# A nanobody interface with a Cof-like hydrolase

The target was a Cof-like hydrolase from Bacillota.

Target sequence: MILENGTYVEDHDHVIMHQAMPLEEVKKVVHWCQERNLAFYLETNSGVYCNDQMIKDGPAVMIKYGQGKGADLSNATEKAKSFIDSFTLIHGDEFYREDVNKIDFIIRDDQDHLDAITAFPHLAHNTWGDKGDLALFSDLGPTGINKKTCH

Starting nanobody, numbered sequentially along the chain: QVQLQESGGGTVQPGGSLKLSCSAAPERTFFLAAMGWFRQAPGQEREFVAGIRLFSGLPYYADSVKGRFTISRDNAMNAVYLQMNSVKAEDTAVYYCAARDGVGGILSEGDYDYWGQGTQVTVSS

Structure prediction before any mutation:
């Protein structure tokens, strides 16, 4: 798909927008994550918004991510904290946004990812951050006309 | 310290295509959150062209290039590409790659922490 070059459609008479999750799906996923005490963040057109658990757990997970990529870890604690602190912490109904493109959460093991697939079989699911069942994050997004980019 | 290396600049006819590449040097700092492209024509301010959030792949474009340019990424290499199609004389500029450590804004020059040296793109008949 040519128009799915990682970009939303037509501009001009229109703001270029990324593909967004329906608001009702956002509410359901946020509730599901909160009930399970998962650390999560929303990727949106305006920024990245996260819950308290992401502030708490995120830095250690980012250090593991950097280790898996062979990063220079000489100041990794400081950089990982700074990276997570760049997310915007929000609460309650502030999560219920209409511009959410993906929701990412920290998985404690692969079962968290499989549970998300079971709970939301109609959303697109990916893992990232390490290989296979050692992945560090799971993400949920709209199922589009493509599996990926387009996506 | 992150070092950015651009490539792919050159001369292209109006209506033609060109692909720019930018990669972070192998310092292996995997906390880069975004990379982008800015351009500066002689006598002009440097302006945003396109940016991409490295974890999500979400791209952003200046109005002047929407529909013609496509930014993409290769997270395995901390690299981004700018596919320039249907180029116009107005696209003539030095193109700079930029990157930032943390999540945040990506549309302004001040949002970025690291900059490349630039690569010239010239659109001429």

All structures and effects on binding described here were computed, and none was measured in an experiment.

## CDR2 beside the target's H18

In trial 1, the CDR2 mutation Y60K was predicted to be deleterious. The tyrosine had rested against the target's H18 and hydrogen-bonded to the backbone of T44, whereas the lysine variant had no reliable pose. A flexible, charged chain was probably a poor substitute for a ring offering both packing surface and a hydroxyl.

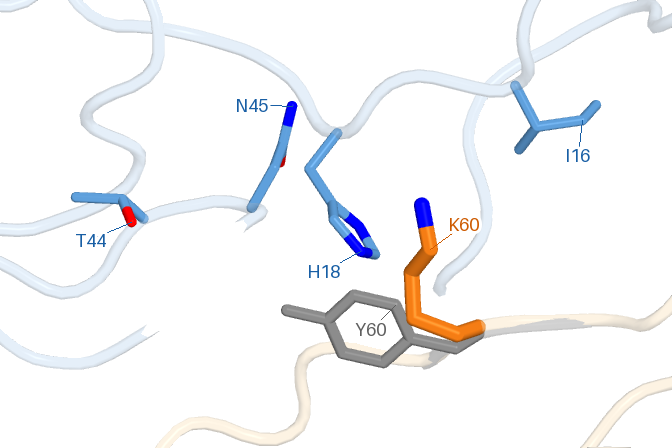
Y60K, overlaid on the earlier pose near the target's H18, T44 and N45, with the old side chain gray, the new one orange and target residues blue. Dashes in these pictures mark polar contacts in a single prediction; the description keeps to bonds found in a majority of the models.

Trial 2 combined R53Y, L58P and Y60R in CDR2 and was expected to hurt. R53 had only grazed the target's G47, but L58 had packed against H18 and N101, and Y60 against H18. The variant could not be placed with confidence, and no single mutation could be blamed. The starting design remained the current lead.

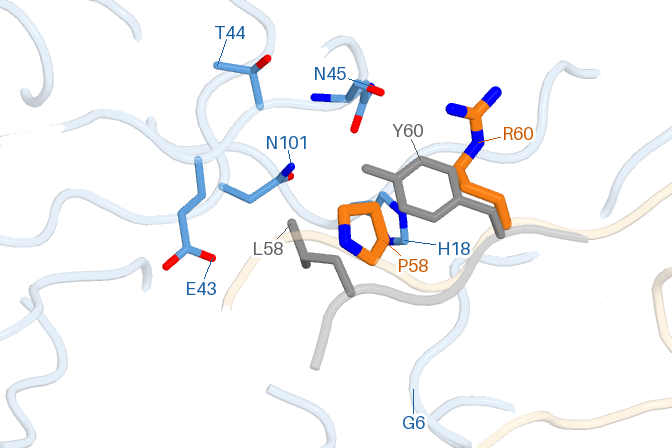
L58P and Y60R, overlaid on the earlier pose near the target's H18, T44 and N101.

## CDR1 on the helical face

F31E, in trial 3, was predicted to be deleterious. This CDR1 phenylalanine had lain against the target's helical residues M62, K79 and A80, and with glutamate the pose became uncertain. Despite the nearby lysine, the site seemed to favor nonpolar surface over a complementary charge.

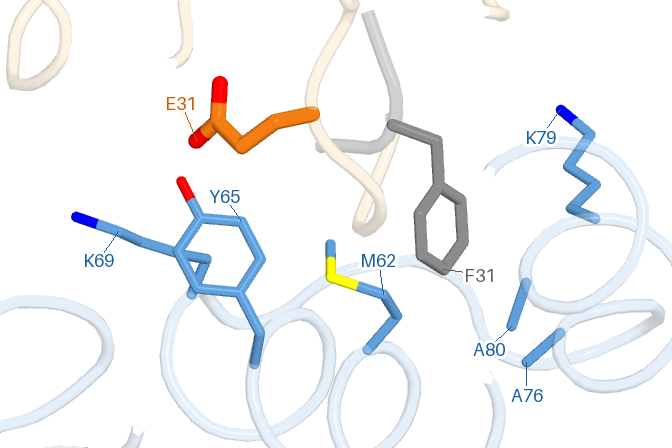
F31E, overlaid on the earlier pose among the target's M62, K79 and A80.

Trial 4 introduced R28Y in CDR1, which was predicted to be beneficial. Arginine had scarcely reached the target's D72, while tyrosine packed against A71 and N75 and hydrogen-bonded to N75. The pose shifted, bringing binder F31 against target G66, binder S56 against target K102, and binder D101 into a salt bridge with target K79. The gain may therefore have come partly from a better seating of the whole nanobody. This variant became the current lead.

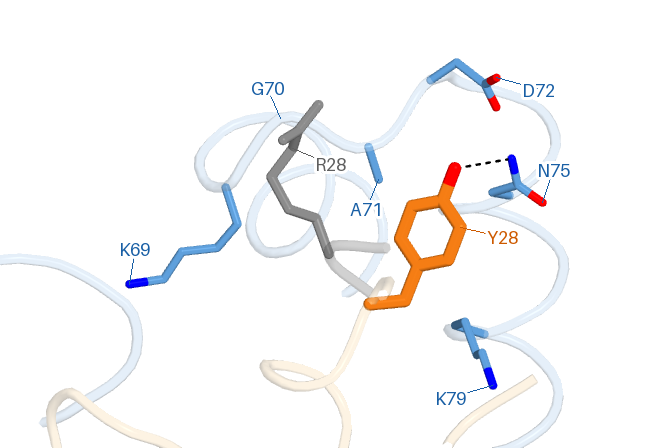
R28Y beside the target's A71, D72 and N75.

## CDR2 around E43 and the aromatic patch

In trial 5, R53S was expected to hurt badly. In the current lead, this arginine packed against the target's strand residue E43, formed a salt bridge with it and hydrogen-bonded to the backbone of T44. Serine had neither the reach nor the charge to do the same, which probably explained why no dependable pose emerged.

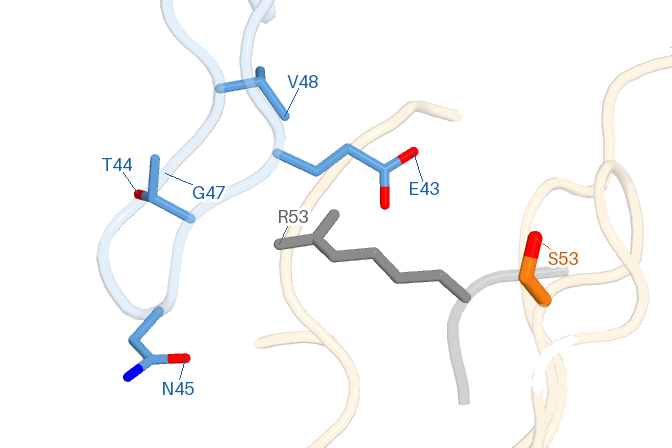
R53S near the target's E43 and T44.

The F55I mutation of trial 6 was predicted to be deleterious. Phenylalanine had nestled among the target's aromatic Y65, F83 and W128, but isoleucine reached only F83. The pose moved, and although the binder's A76 gained a backbone hydrogen bond to target K69, CDR1 lost packing against target N75, K69 and G66. Being hydrophobic was apparently not enough here, as the patch seemed to need a broad, flat ring.

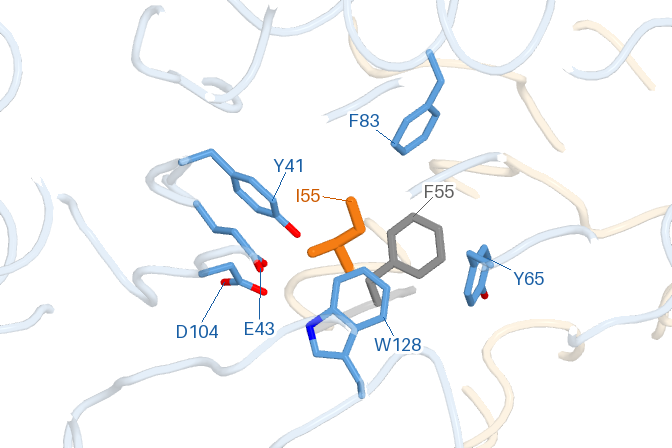
F55I among the target's Y65, F83 and W128.

Trial 7 tested Y60D, which was also expected to hurt. In the current lead, Y60 lay against the target's N45 and N101 and hydrogen-bonded to N101. Aspartate made no lasting contact. As the pose shifted, binder F31 gained target A80, but Y28 and F30 lost packing and R53 lost its bond to the target's T44 backbone. With both lysine and aspartate disfavored, the neutral ring appeared to be what suited this position.

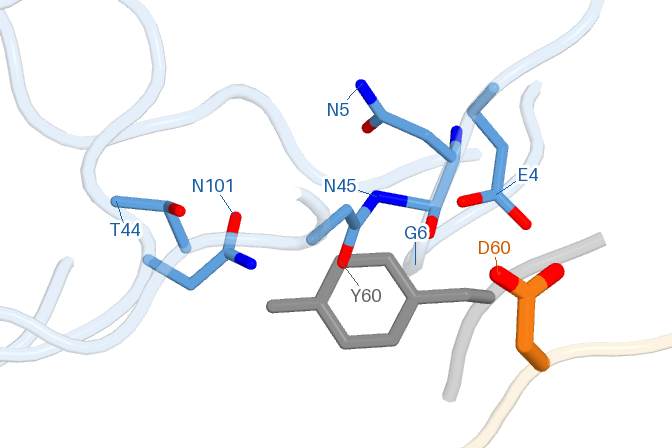
Y60D near the target's N45 and N101.

## The CDR loops across the strands and helices

Trial 8 made the CDR3 mutations G104T, G105H and Y114K, together predicted to be strongly deleterious. The glycines had skimmed the target's N45 to V48 stretch, with G104 also near S86, and Y114 had hydrogen-bonded to target K79. No convincing pose remained. Crowding at the glycines or a new positive charge beside K79 could have been responsible, but the trial did not separate them.

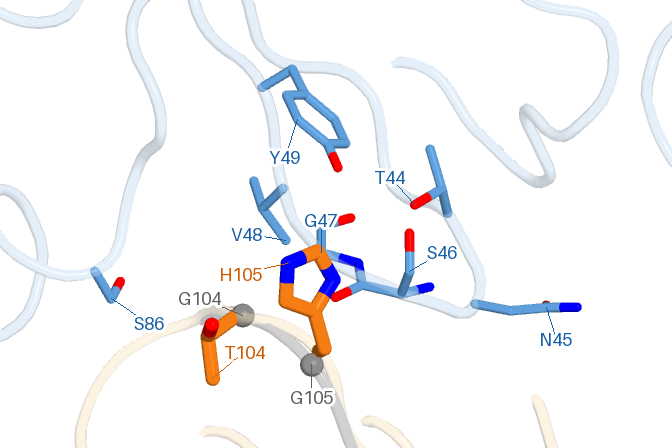
G104T and G105H, overlaid on the earlier pose near the target's N45, S46, G47, V48 and S86.

Y28W and F31R in CDR1, joined by L58P in CDR2, were expected to hurt severely in trial 9. They replaced the tyrosine bonded to target N75, the phenylalanine against target Y65, G66 and K79, and the leucine against target H18, N101 and K102. The variant had no trustworthy pose. Arginine beside K79 and a proline constraining CDR2 were both plausible causes, though neither was tested alone.

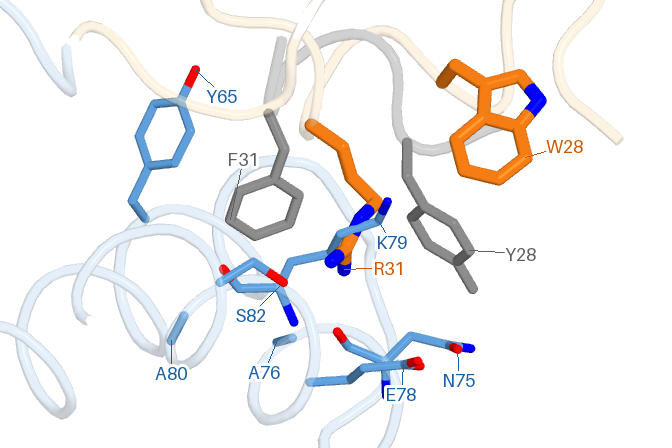
Y28W and F31R, overlaid on the earlier pose near the target's Y65, N75 and K79.

For trial 10, the CDR2 mutation S56Y was predicted to be highly deleterious. Serine had hydrogen-bonded to the target's E43 while tucked against K102, and the tyrosine variant could not be positioned reliably. Both side chains carry a hydroxyl, so the likely problem was fitting a large ring into a small polar site.

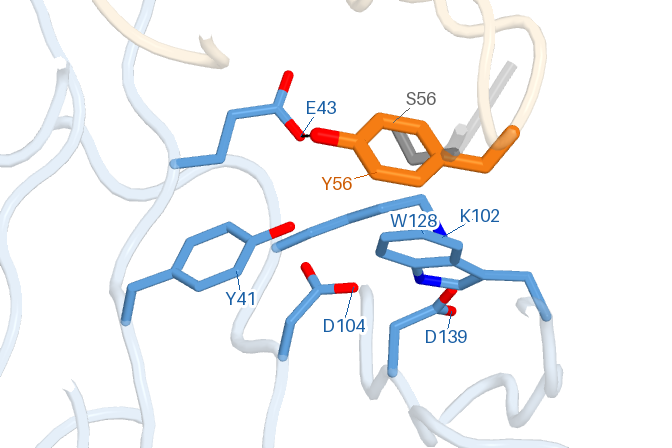
S56Y near the target's E43 and K102.

In trial 11, L58W in CDR2 was expected to help. Tryptophan kept the leucine's packing against the target's H18, N101 and K102 and extended it to N5 and P142. There was evidently room here for a large ring, which can lie against histidine, proline and the aliphatic part of lysine. The current lead now carried R28Y and L58W.

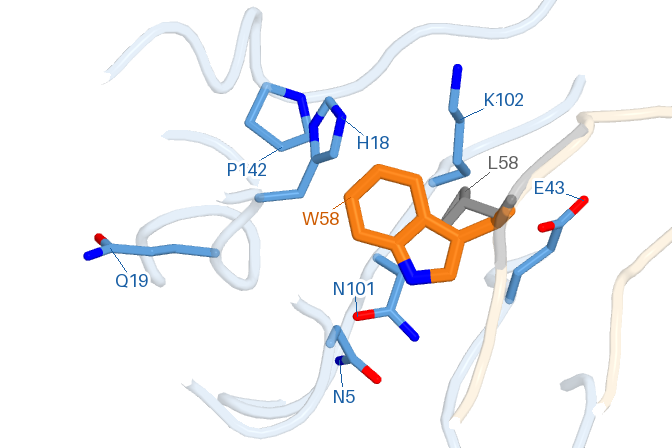
L58W among the target's N5, H18, N101, K102 and P142.

Trial 12 combined S56P in CDR2 with R100H and G104N in CDR3, and was predicted to be strongly deleterious. S56 had hydrogen-bonded to the target's E43, R100 had brushed S86, and G104 had made a backbone hydrogen bond to S86. The pose became uncertain. Proline lacks the serine hydroxyl and restricts the backbone, making it a reasonable suspect, although the CDR3 mutations may have contributed.

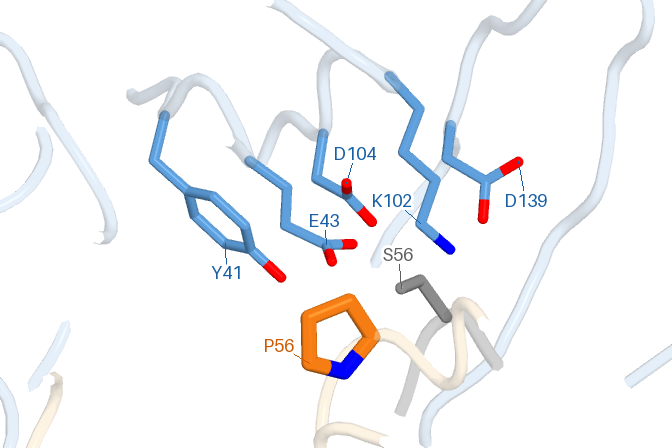
S56P near the target's E43 and K102.

Y28S, W58L and R100N, one in each CDR, were expected to hurt in trial 13. Serine lost the tyrosine's contacts with target A71 and N75, leucine retained only H18 and N101, and asparagine made no steady contact. In the shifted pose, binder F31, A33 and F55 gained packing, but F30 lost its hold on target Y65 and K69. The result agreed with the earlier benefit of tryptophan at position 58, without isolating it.

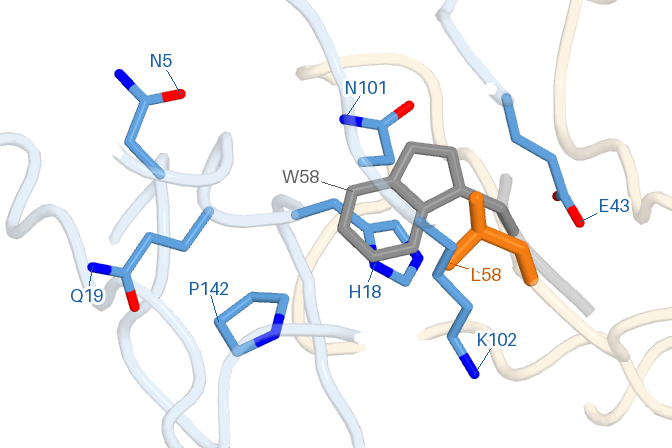
W58L among the target's N5, H18, N101, K102 and P142.

## CDR3 between N45 and S86

Trial 14 brought I106W, which was predicted to be beneficial. Isoleucine had made no persistent contact, whereas tryptophan packed against the target's loop residue N45 and hydrogen-bonded to its backbone. The indole probably suited this polar edge because it combines reach with a hydrogen-bond donor. I106W joined the current lead.

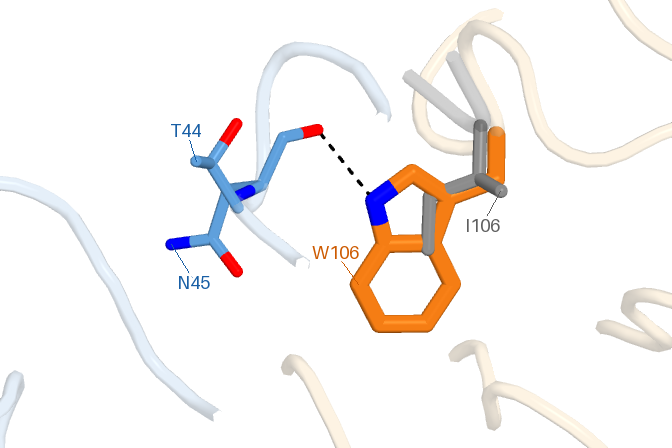
I106W beside the target's T44 and N45.

G102L, in trial 15, was predicted to be deleterious. Glycine had only brushed the target's S86, and leucine packed against both S82 and S86, while binder F31 lost its contact with target A76. The contacts did not clearly explain the outcome. A greasy side chain may have gained little against serines, or the loop may have needed glycine's flexibility.

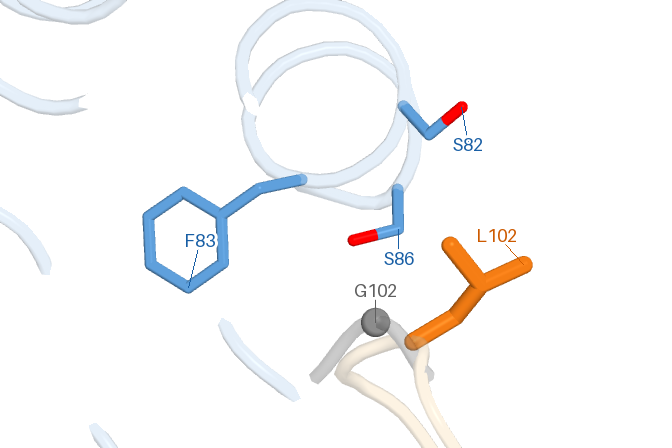
G102L near the target's S82, F83 and S86.

In trial 16, the set V103P, G104D and W106Y was expected to hurt greatly. V103 had sat against the target's V48, F83 and F87 with a backbone hydrogen bond to S86, G104 had lain near G47 and S86, and W106 had engaged N45. No credible pose was found. Proline could have disrupted the valine's packing and backbone geometry, but its effect was not separable from the others.

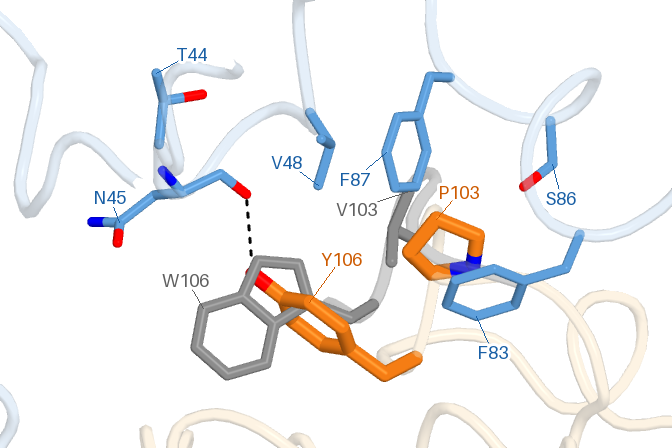
V103P and W106Y near the target's N45, V48, F83, S86 and F87.

## CDR1 and CDR3 along the helices

The CDR1 mutation Y28N, in trial 17, was predicted to be neutral. Tyrosine in the current lead packed only against the target's N75, and asparagine just reached the same residue. The ring was thus apparently dispensable by this stage, and the earlier gain may have owed something to removing arginine. The current lead kept Y28.

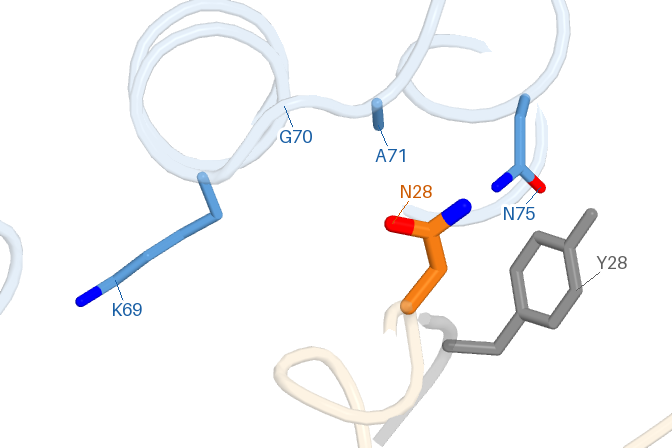
Y28N near the target's A71 and N75.

Trial 18 combined F31M in CDR1 with G104R and D113N in CDR3, and was expected to help. Methionine kept the phenylalanine's contacts with target M62 and K79 and exchanged Y65, G66 and A76 for A80 and F83. Arginine lightly touched target S46, G47 and the stretch from D85 to T88, while position 113 made no steady contact before or after.

The pose shifted, and binder F30 gained packing against target A76 and K79 but lost its backbone hydrogen bond to Y65. The salt bridge from binder D101 to target K79 also disappeared. A flexible, nonpolar methionine plausibly fitted the helical face, but no mutation could be credited individually. All three were carried forward, and they showed that position 104 did not have to be glycine.

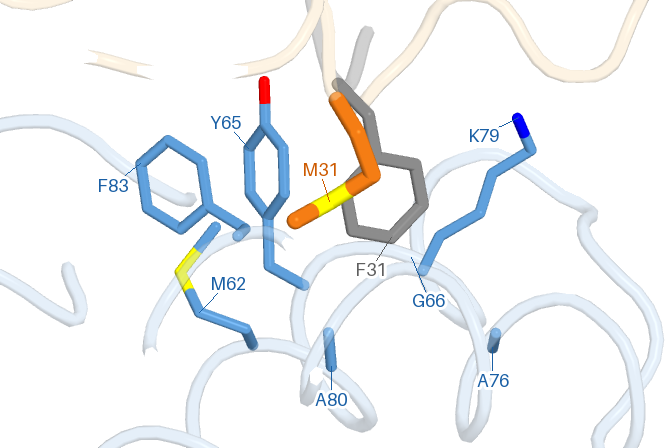
F31M among the target's M62, K79, A80 and F83.

## The resulting interface

The best design came from trial 18 and carried R28Y, F31M, L58W, G104R, I106W and D113N. It was predicted to be far better than the starting nanobody, with a confidently modelled interface.

Final nanobody: QVQLQESGGGTVQPGGSLKLSCSAAPEYTFMLAAMGWFRQAPGQEREFVAGIRLFSGWPYYADSVKGRFTISRDNAMNAVYLQMNSVKAEDTAVYYCAARDGVRGWLSEGDYNYWGQGTQVTVSS

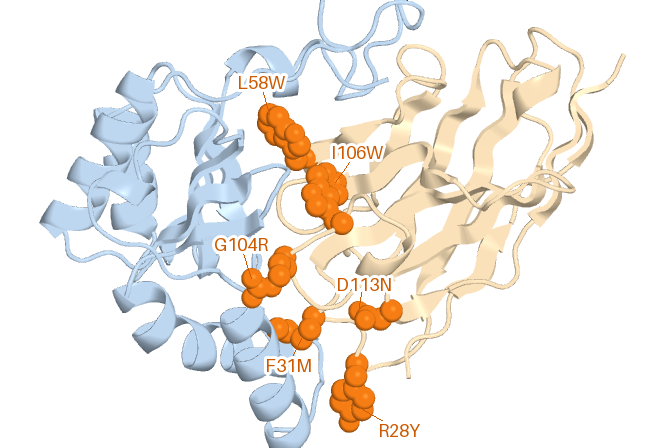
The whole final complex, with the target pale blue, the binder pale orange and side chains that differ from the start as orange spheres.

On the helical face, the predictions favored nonpolar side chains. The target's F83 was the hub, contacted by binder M31, A33, F55 and V103, with F30 alongside on target G66, A71, A76 and K79. Position 55 preferred an aromatic ring against target Y65 and W128, and position 31 accepted phenylalanine or methionine. V103 also covered target V48 and F87 and bonded to S86 through its backbone. Position 28 was more permissive, accepting tyrosine or asparagine.

Around the target's strands, the predictions favored arginine at binder position 53 and a small serine at 56, both engaging target E43. Large rings suited the surrounding surface: W58 on target H18, N101, K102 and P142, Y60 against N45, and W106 bonded to the N45 backbone.

The predictions argued against lysine or aspartate at binder position 60, glutamate at 31, isoleucine at 55, leucine at 102 and, most strongly, shortening R53 to serine or enlarging S56 to tyrosine. Prolines at 56, 58 and 103 appeared only in disfavored combinations, so the case for avoiding them was less direct.